Engineer: The target is the molybdopterin synthase sulfur carrier subunit from Phycisphaerae bacterium.

Target sequence: MAGDNITCTVLLFAKAAEVFGKRETQLTLPVQSTGNDLFGLLSEQVPEFAQLKCTCAIAVNKTLCSFETPIEDKAVVAILPPVSGG

Starting minibinder: SLRRRGRSAERRLLRKSLRSIRREYRRMRRAGMSRREIERELNIYMRLLLADVEELVRENGGGKMSDEELDIVIEVYKNFFKKRIRRLIRRLRQ

Computed backbone of the complex, before any changes:
């Protein structure tokens, strides 16, 4: 592989942005990292973020995905609010 | 086993929406509509579902999302529904 890492842009919406403190951030992750790994890294930066995983959806390059989906290099990852009131 | 709160509610809404799309598809097939007509009507139906999604996304965002941010979120859900509609339409070619 060319390099051992990927980079991605993370877009944060609604409660996710509020809790994280930013609407956008850049992450560097090992190759074959998933949404679970991405969410874990965000939660290491802001521990309160960990509680949001059960309420948020994840999209990779505008495609709704599971948290087990591998993230490709240079992906735009969106952490989306739930569609229900909840 | 542990229940998944939050994501379960979101999954139920999306599953309910997908089931309604499938139900409309079957109804149109039984009515003898052409492939082209079914595709057109399902896309119209999808826009109605997205209006409901938009309303809920605005509520969950607490009014803090810009129009540009909302457009990104709605496009994600639009692509989700379009993928399912395309799968249904492909069955008419087989």
């Amino acid at each position: 592989m060319a390099g051992d890492n990927i980079t991605c842009t993370v877009l944060l919406f609604a409660k996710a942005a509020e809790v994280f403190g930013k609407r956008e951030t850049q992450l560097t992750l090992p190759v074959q990292s998933t949404g679970n790994d991405l969410f874990g890294l965000l939660s290491e930066q802001v521990p309160e973020f960990a509680q949001l995983k059960c309420t948020c959806a994840i999209a990779v390059n505008k495609t709704l995905c599971s948290f087990e989906t591998p993230i490709e290099d240079k992906a735009v990852v969106a952490i989306l609010p739930p569609v229900s009131g909840g | 086993s542990l229940r998944r709160r939050g994501r379960s509610a979101e999954r139920r809404l999306l599953r309910k929406s997908l089931r309604s799309i499938r139900r409309e598809y079957r109804r149109m097939r039984r009515a003898g509509m052409s492939r082209r007509e079914i595709e057109r009507e399902l896309n119209i139906y999808m826009r109605l579902l997205l209006a409901d999604v938009e309303e809920l996304v605005r509520e969950n965002g607490g009014g803090k999302m810009s129009d540009e941010e909302l457009d990104i979120v709605i496009e994600v859900y639009k692509n989700f529904f379009k993928k399912r509609i395309r799968r249904l339409i492909r069955r008419l070619r087989q």

Analyst: Every structure and binding outcome here is computed, not measured.

Engineer: What does the binder replacement Glu69Met do?

Analyst: It comes out behind the starting design in the prediction. Glu69, in the binder's third helix, lies against target Phe13 and forms a salt bridge with target Arg23. Methionine keeps a long side chain but has no charge, and the variant cannot be placed reliably. Losing the charge pair is a plausible cause.

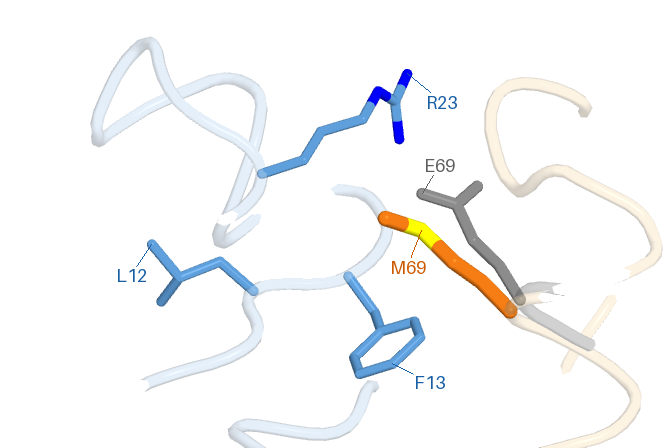
Glu69Met is overlaid on the earlier pose, with the old side chain gray, the new one orange, and target Leu12, Phe13 and Arg23 blue. These views use one predicted model apiece and draw its polar contacts as dashes; the text goes by what most predictions agree on, which may be fewer bonds.

Engineer: And Phe80Ile, further along that helix?

Analyst: That is predicted to be deleterious. Binder Phe80 rests on target Leu64, whereas with isoleucine the binding arrangement is uncertain. A smaller, branched side chain may not cover the leucine as a flat ring does.

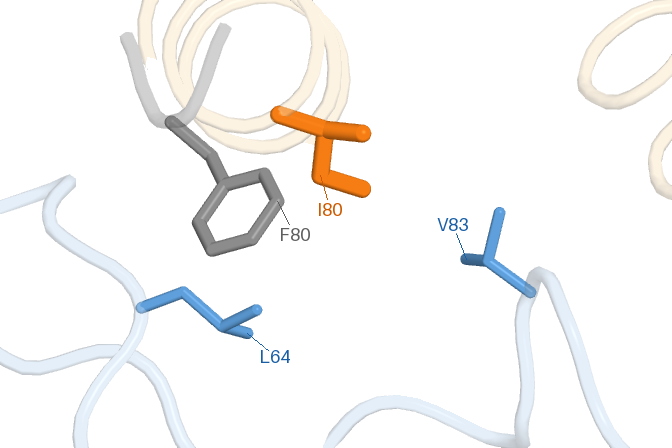
Phe80Ile is shown with target Leu64 and Val83.

Engineer: How does Asn60Asp fare?

Analyst: It falls behind in the prediction. From the binder's second helix, Asn60 touches target Pro82 and hydrogen bonds to the backbone of Pro82 and Ser84. Aspartate has a similar shape but cannot donate hydrogen bonds and adds a negative charge, which may explain why no dependable pose emerges.

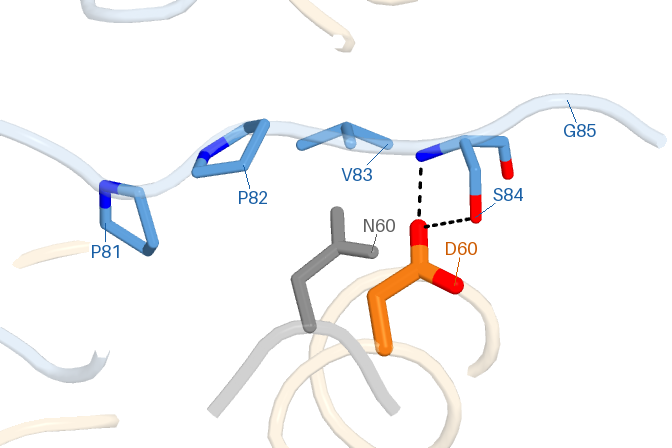
Asn60Asp is shown beside the target stretch from Pro81 to Gly85.

Engineer: Suppose Glu10Phe, Gly61Tyr, Val76Trp and Tyr77Ile go in together.

Analyst: The set is predicted to be deleterious, and its placement is unresolved. Glu10 in the first helix and Gly61 in the second only graze the target. In the third, Val76 nestles among target Ala59, Lys62, Leu64 and Leu80, while Tyr77 meets Leu64 and Val83. Tryptophan could overfill the valine's site, but no replacement can be blamed individually.

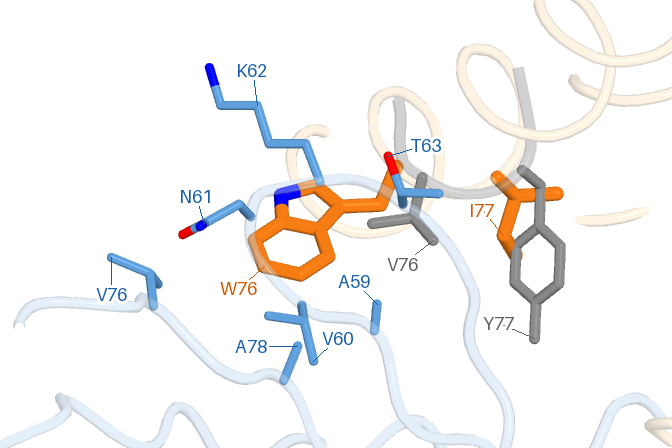
Val76Trp and Tyr77Ile are shown with target residues including Ala59, Lys62 and Ala78.

Engineer: What about Phe80Leu?

Analyst: Leucine comes out behind in the prediction too. The ring's contact with target Leu64 gives way to an uncertain pose. Since isoleucine and leucine are both hydrophobic, this position seems to need phenylalanine's size or shape as well.

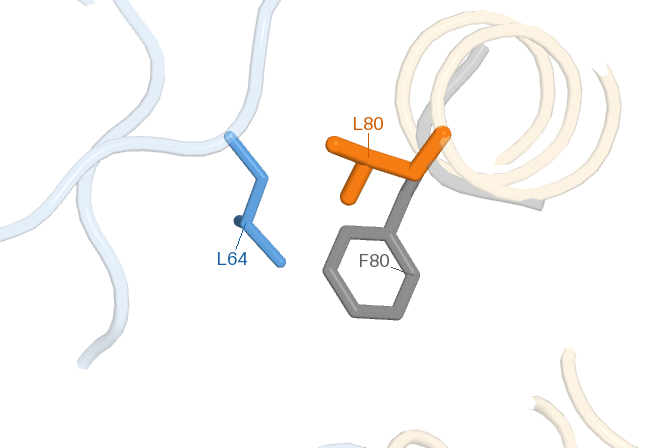
Phe80Leu is overlaid on the earlier pose beside target Leu64.

Engineer: Take Arg7Tyr, Asn60Ser, Val73Ile and Asn79Asp as a group.

Analyst: The predicted effect is deleterious. Arg7, in the binder's opening loop, makes a backbone-to-backbone hydrogen bond with target Cys54 and leans on Cys54 and Phe67. In the third helix, Val73 touches target Phe13 and Asn79 hydrogen bonds to the Lys62 backbone. No trustworthy complex emerges. Changing both asparagines may disturb their backbone bonds, though the effects cannot be separated.

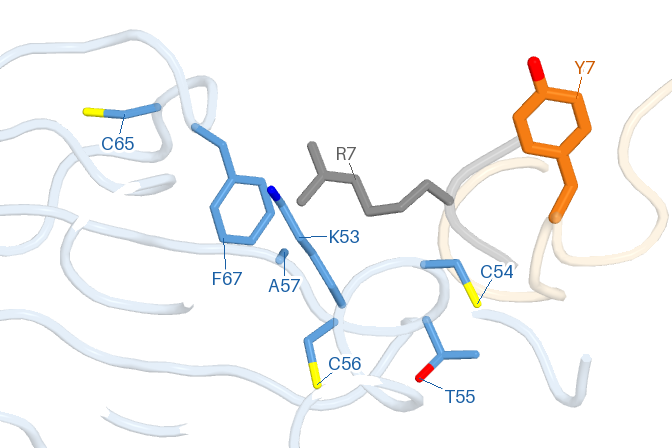
Arg7Tyr is overlaid on the earlier pose near target Cys54, Thr55 and Phe67.

Engineer: What happens with Arg5Gln, Ala9Lys, Lys64Ala and Met65Ala?

Analyst: They are predicted to be about neutral, so the starting design remains the running best. Binder positions 5, 9 and 64 go from brushing the target to having no lasting contact. Met65, in the loop before the third helix, lies on target Phe13, while its alanine successor touches Arg23.

The pose shifts. Binder Arg3 meets target Thr55, and Asn60 meets Val83 but loses its bond to the Pro82 backbone. Binder Arg7 leaves Phe67, and Leu13 leaves Val83. The gains and losses may roughly cancel.

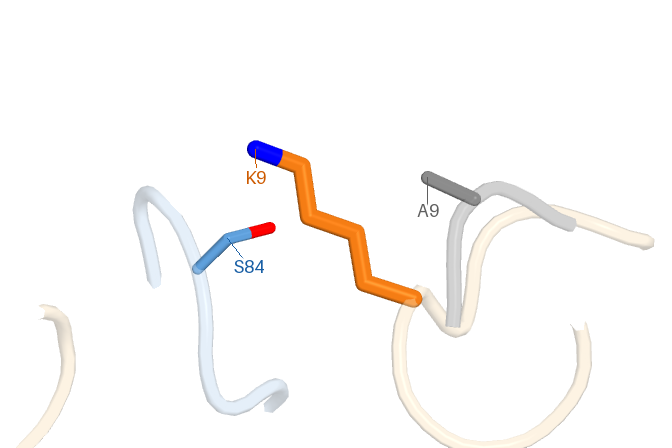
Ala9Lys is shown near target Ser84, with the old binder overlaid on the new pose.

Engineer: And Arg7Tyr paired with Phe80Leu?

Analyst: The pair comes out behind in the prediction. Arg7's contacts with target Cys54 and Phe67, and Phe80's with Leu64, give way to an unsettled arrangement. Phe80Leu already trails alone, so this says little about tyrosine at position 7.

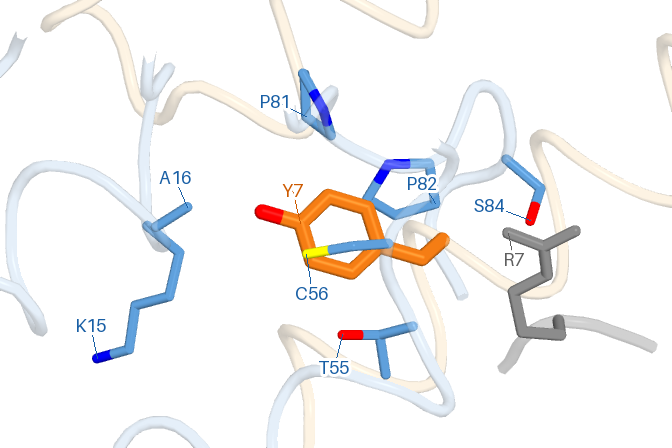
Arg7Tyr is overlaid on the earlier pose near target residues including Thr55, Cys56 and Pro82.

Engineer: How about Asn79Tyr by itself?

Analyst: It is predicted to be deleterious. Binder Asn79 hydrogen bonds to the backbone of target Lys62, while the tyrosine variant has no clear placement. A short amide probably suits that spacing better than a long aromatic side chain.

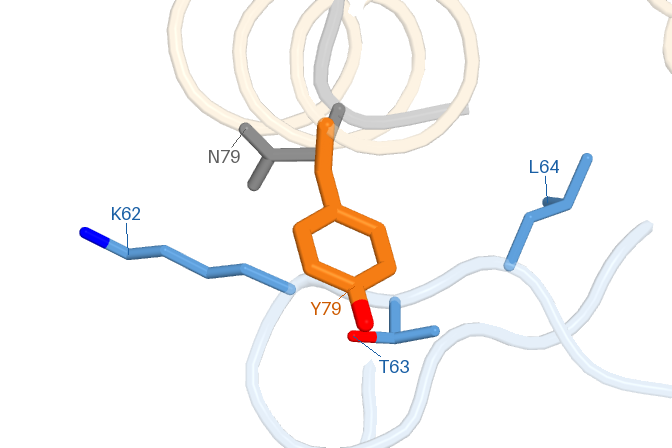
Asn79Tyr is overlaid on the earlier pose beside target Lys62, Thr63 and Leu64.

Engineer: What does Arg5Leu do in the opening loop?

Analyst: It comes out ahead in the prediction and becomes the running best. Binder Arg5 only skims target Cys54, leucine makes no persistent contact, and Arg7 loses its contact with Phe67. The contacts do not explain the gain.

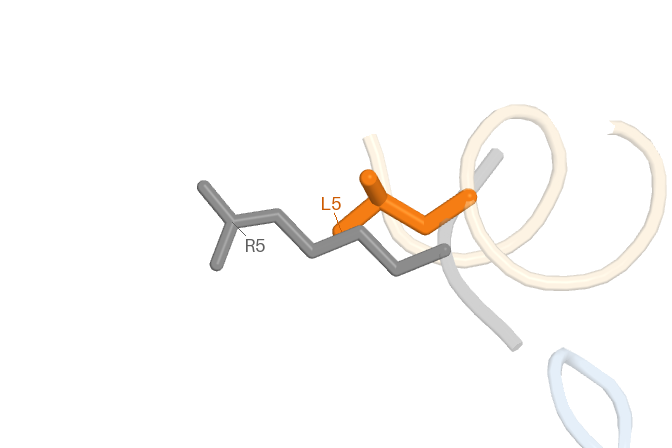
Arg5Leu is shown with no target residue near enough to draw.

Engineer: On that background, what about Arg4Leu, Arg7Ser, Val57Ile and Arg93Leu?

Analyst: The combination is predicted to be beneficial and is carried forward. Binder Arg4 has no stable contact, but Leu4 settles against target Leu64, Cys65 and Ser66. Arg7 by now only brushes Cys54, whereas Ser7 touches Pro82 and hydrogen bonds to Ser84. In the second helix, Ile57 presses on Val83, which valine merely grazes. Position 93, late in the third helix, stays out of the interface.

The pose also moves. Binder Glu10 gains a hydrogen bond to the Val83 backbone, and Asn60 lies against Val83 and Ser84 while losing its Pro82 backbone bond. Binder Leu13 and Leu56 let go of Val83. Added nonpolar contact and a better anchored loop may help, but the credit belongs to the set.

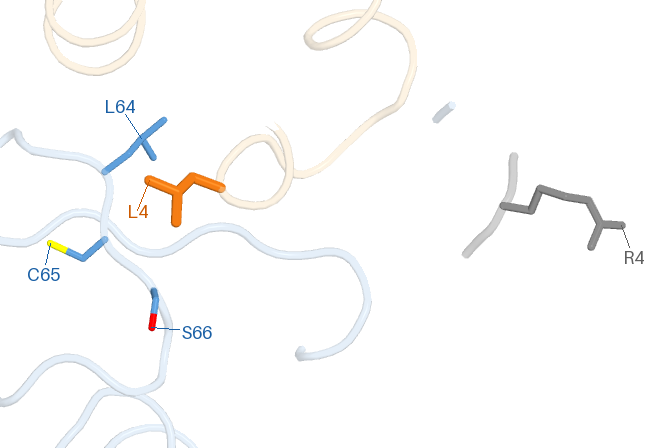
Arg4Leu is shown with target Leu64, Cys65 and Ser66, with the old binder overlaid on the new pose.

Engineer: What follows from Leu4Trp with Val76Asp?

Analyst: They come out far behind the running best in the prediction, with no reliable pose. Tryptophan adds bulk where binder Leu4 meets target Leu64, Cys65 and Ser66. Aspartate puts a charge where binder Val76 sits among Ala59, Leu64, Leu80 and Lys62. Crowding or charge burial could each be responsible.

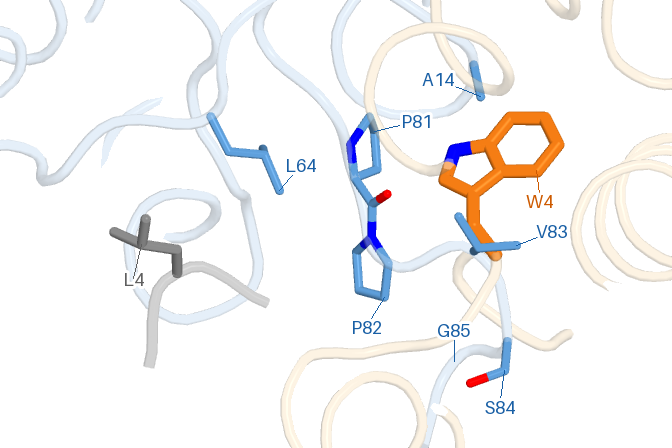
Leu4Trp is overlaid on the earlier pose near target Leu64 and the stretch from Pro81 to Gly85.

Engineer: And Leu5Phe with Glu69Gln?

Analyst: That pair is predicted to be strongly deleterious. Binder Phe5 makes fuller contact with target Leu64 than leucine does, and Gln69 still touches Phe13, but the salt bridge to Arg23 is gone. Binder Leu4 also loses Ser66, Tyr77 loses Leu80, and Glu10 loses its bond to the Val83 backbone. The result fits a need for charge at position 69, as with methionine, although Phe5 may contribute.

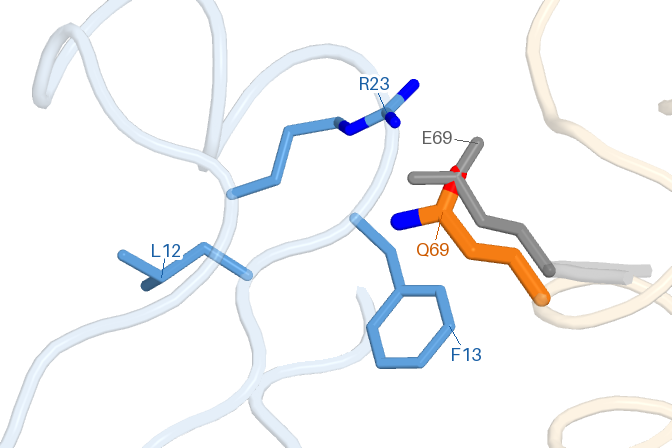
Glu69Gln is shown with target Leu12, Phe13 and Arg23.

Engineer: How do Glu69Asp and Val76Phe compare?

Analyst: Together they land far behind in the prediction, and the pose is uncertain. Aspartate keeps the binder's charge but may be too short to reach target Arg23 while touching Phe13. Phenylalanine may be too large for valine's place between target Ala59, Lys62, Leu64 and Leu80. Neither explanation is isolated here.

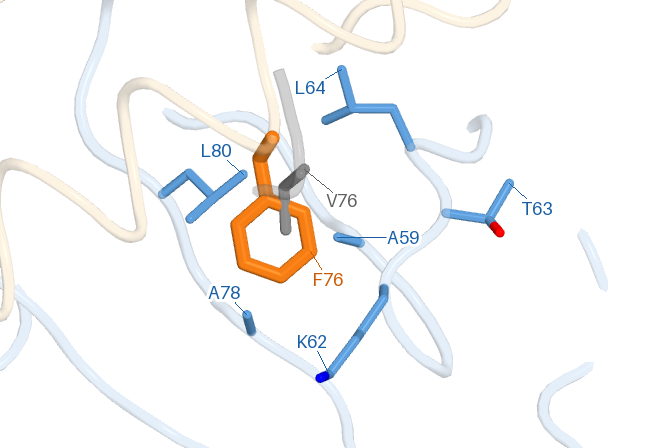
Val76Phe is shown with target residues including Ala59, Lys62, Leu64 and Leu80.

Engineer: What about Gly6Lys?

Analyst: It is predicted to be strongly beneficial and joins the running best. In the binder's opening loop, Gly6 hardly reaches target Thr55 and Ala57, whereas lysine lies along Thr55, Cys56 and Ala57. Binder Asn79 also recovers its hydrogen bond to the Lys62 backbone. No salt bridge appears for the new lysine, so its long carbon chain probably helps by covering surface. Replacing glycine may also steady the loop.

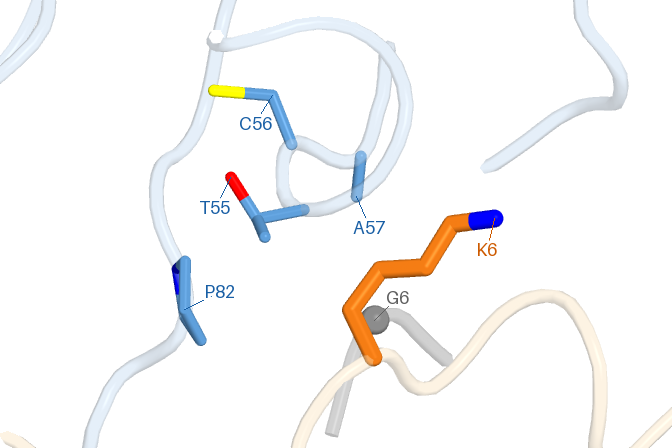
Gly6Lys is shown with target Thr55, Cys56, Ala57 and Pro82.

Engineer: Suppose Val73Phe and Val76Phe are combined.

Analyst: The prediction puts them far behind. Binder Val73 rests on target Phe13, and binder Val76 on Ala59, Lys62 and Leu64. With both enlarged, the binder cannot be positioned with confidence. The rings may hold the third helix away from the target, though either could suffice.

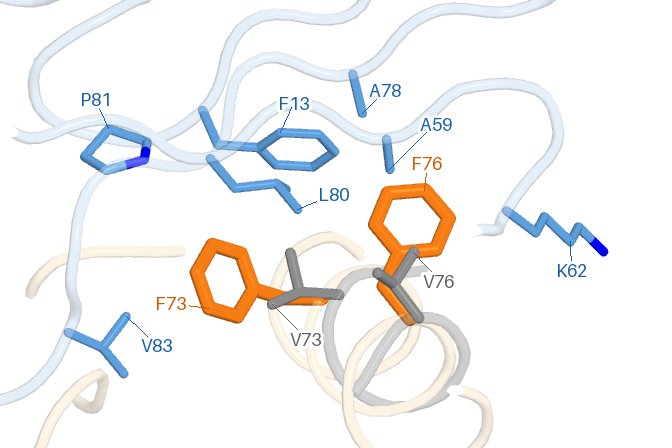
Val73Phe and Val76Phe are shown with target residues including Phe13, Ala59, Lys62 and Leu80.

Engineer: And Arg3Ala with Ile72Tyr?

Analyst: They come out ahead in the prediction, and both are kept. Position 3, in the opening loop, has no lasting contact before or after. In the third helix, Ile72 touches target Phe13, while tyrosine extends to Leu11 and Lys62 as well. That broader coverage is the likelier explanation, though Arg3Ala may share the credit.

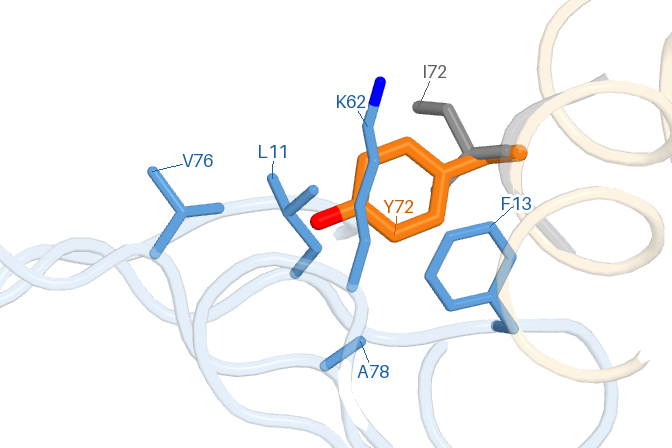
Ile72Tyr is shown with target residues including Leu11, Phe13 and Lys62.

Engineer: Which design is best overall?

Analyst: This last one, which comes out far ahead of the start in the prediction and has a confidently modelled interface. It carries Arg3Ala, Arg4Leu, Arg5Leu, Gly6Lys, Arg7Ser, Val57Ile, Ile72Tyr and Arg93Leu.

Final sequence: SLALLKSSAERRLLRKSLRSIRREYRRMRRAGMSRREIERELNIYMRLLLADVEELIRENGGGKMSDEELDYVIEVYKNFFKKRIRRLIRRLLQ

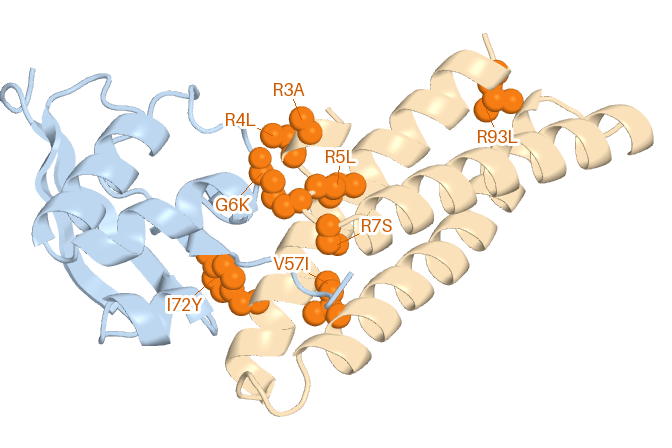
The whole final complex is shown with the target pale blue, the binder pale orange, and side chains that differ from the start as orange spheres.

Engineer: So what does this target want from a binder?

Analyst: The predictions favor a third helix that covers target Phe13 and Leu64. Binder Tyr72 and Val73, helped by Met65 in the preceding loop, surround Phe13, while the compact, nonpolar Val76 and the aromatic Tyr77 and Phe80 meet Leu64. Around them, Glu69 pairs with target Arg23, Glu75 pairs with Lys62, and the Asn79 amide bonds to the Lys62 backbone.

They also favor an opening loop that lies against the target: nonpolar Leu4 by Leu64 to Ser66, long Lys6 along Thr55 to Ala57, and small, polar Ser7 bonded to Ser84. Binder Glu10, Ile57 and Asn60 gather around target Val83.

On evidence from single replacements, the predictions argue against methionine for Glu69, aspartate for Asn60, tyrosine for Asn79, and leucine or isoleucine for Phe80. Bulk or charge at binder position 76 also looks best avoided, though it appears only alongside other replacements.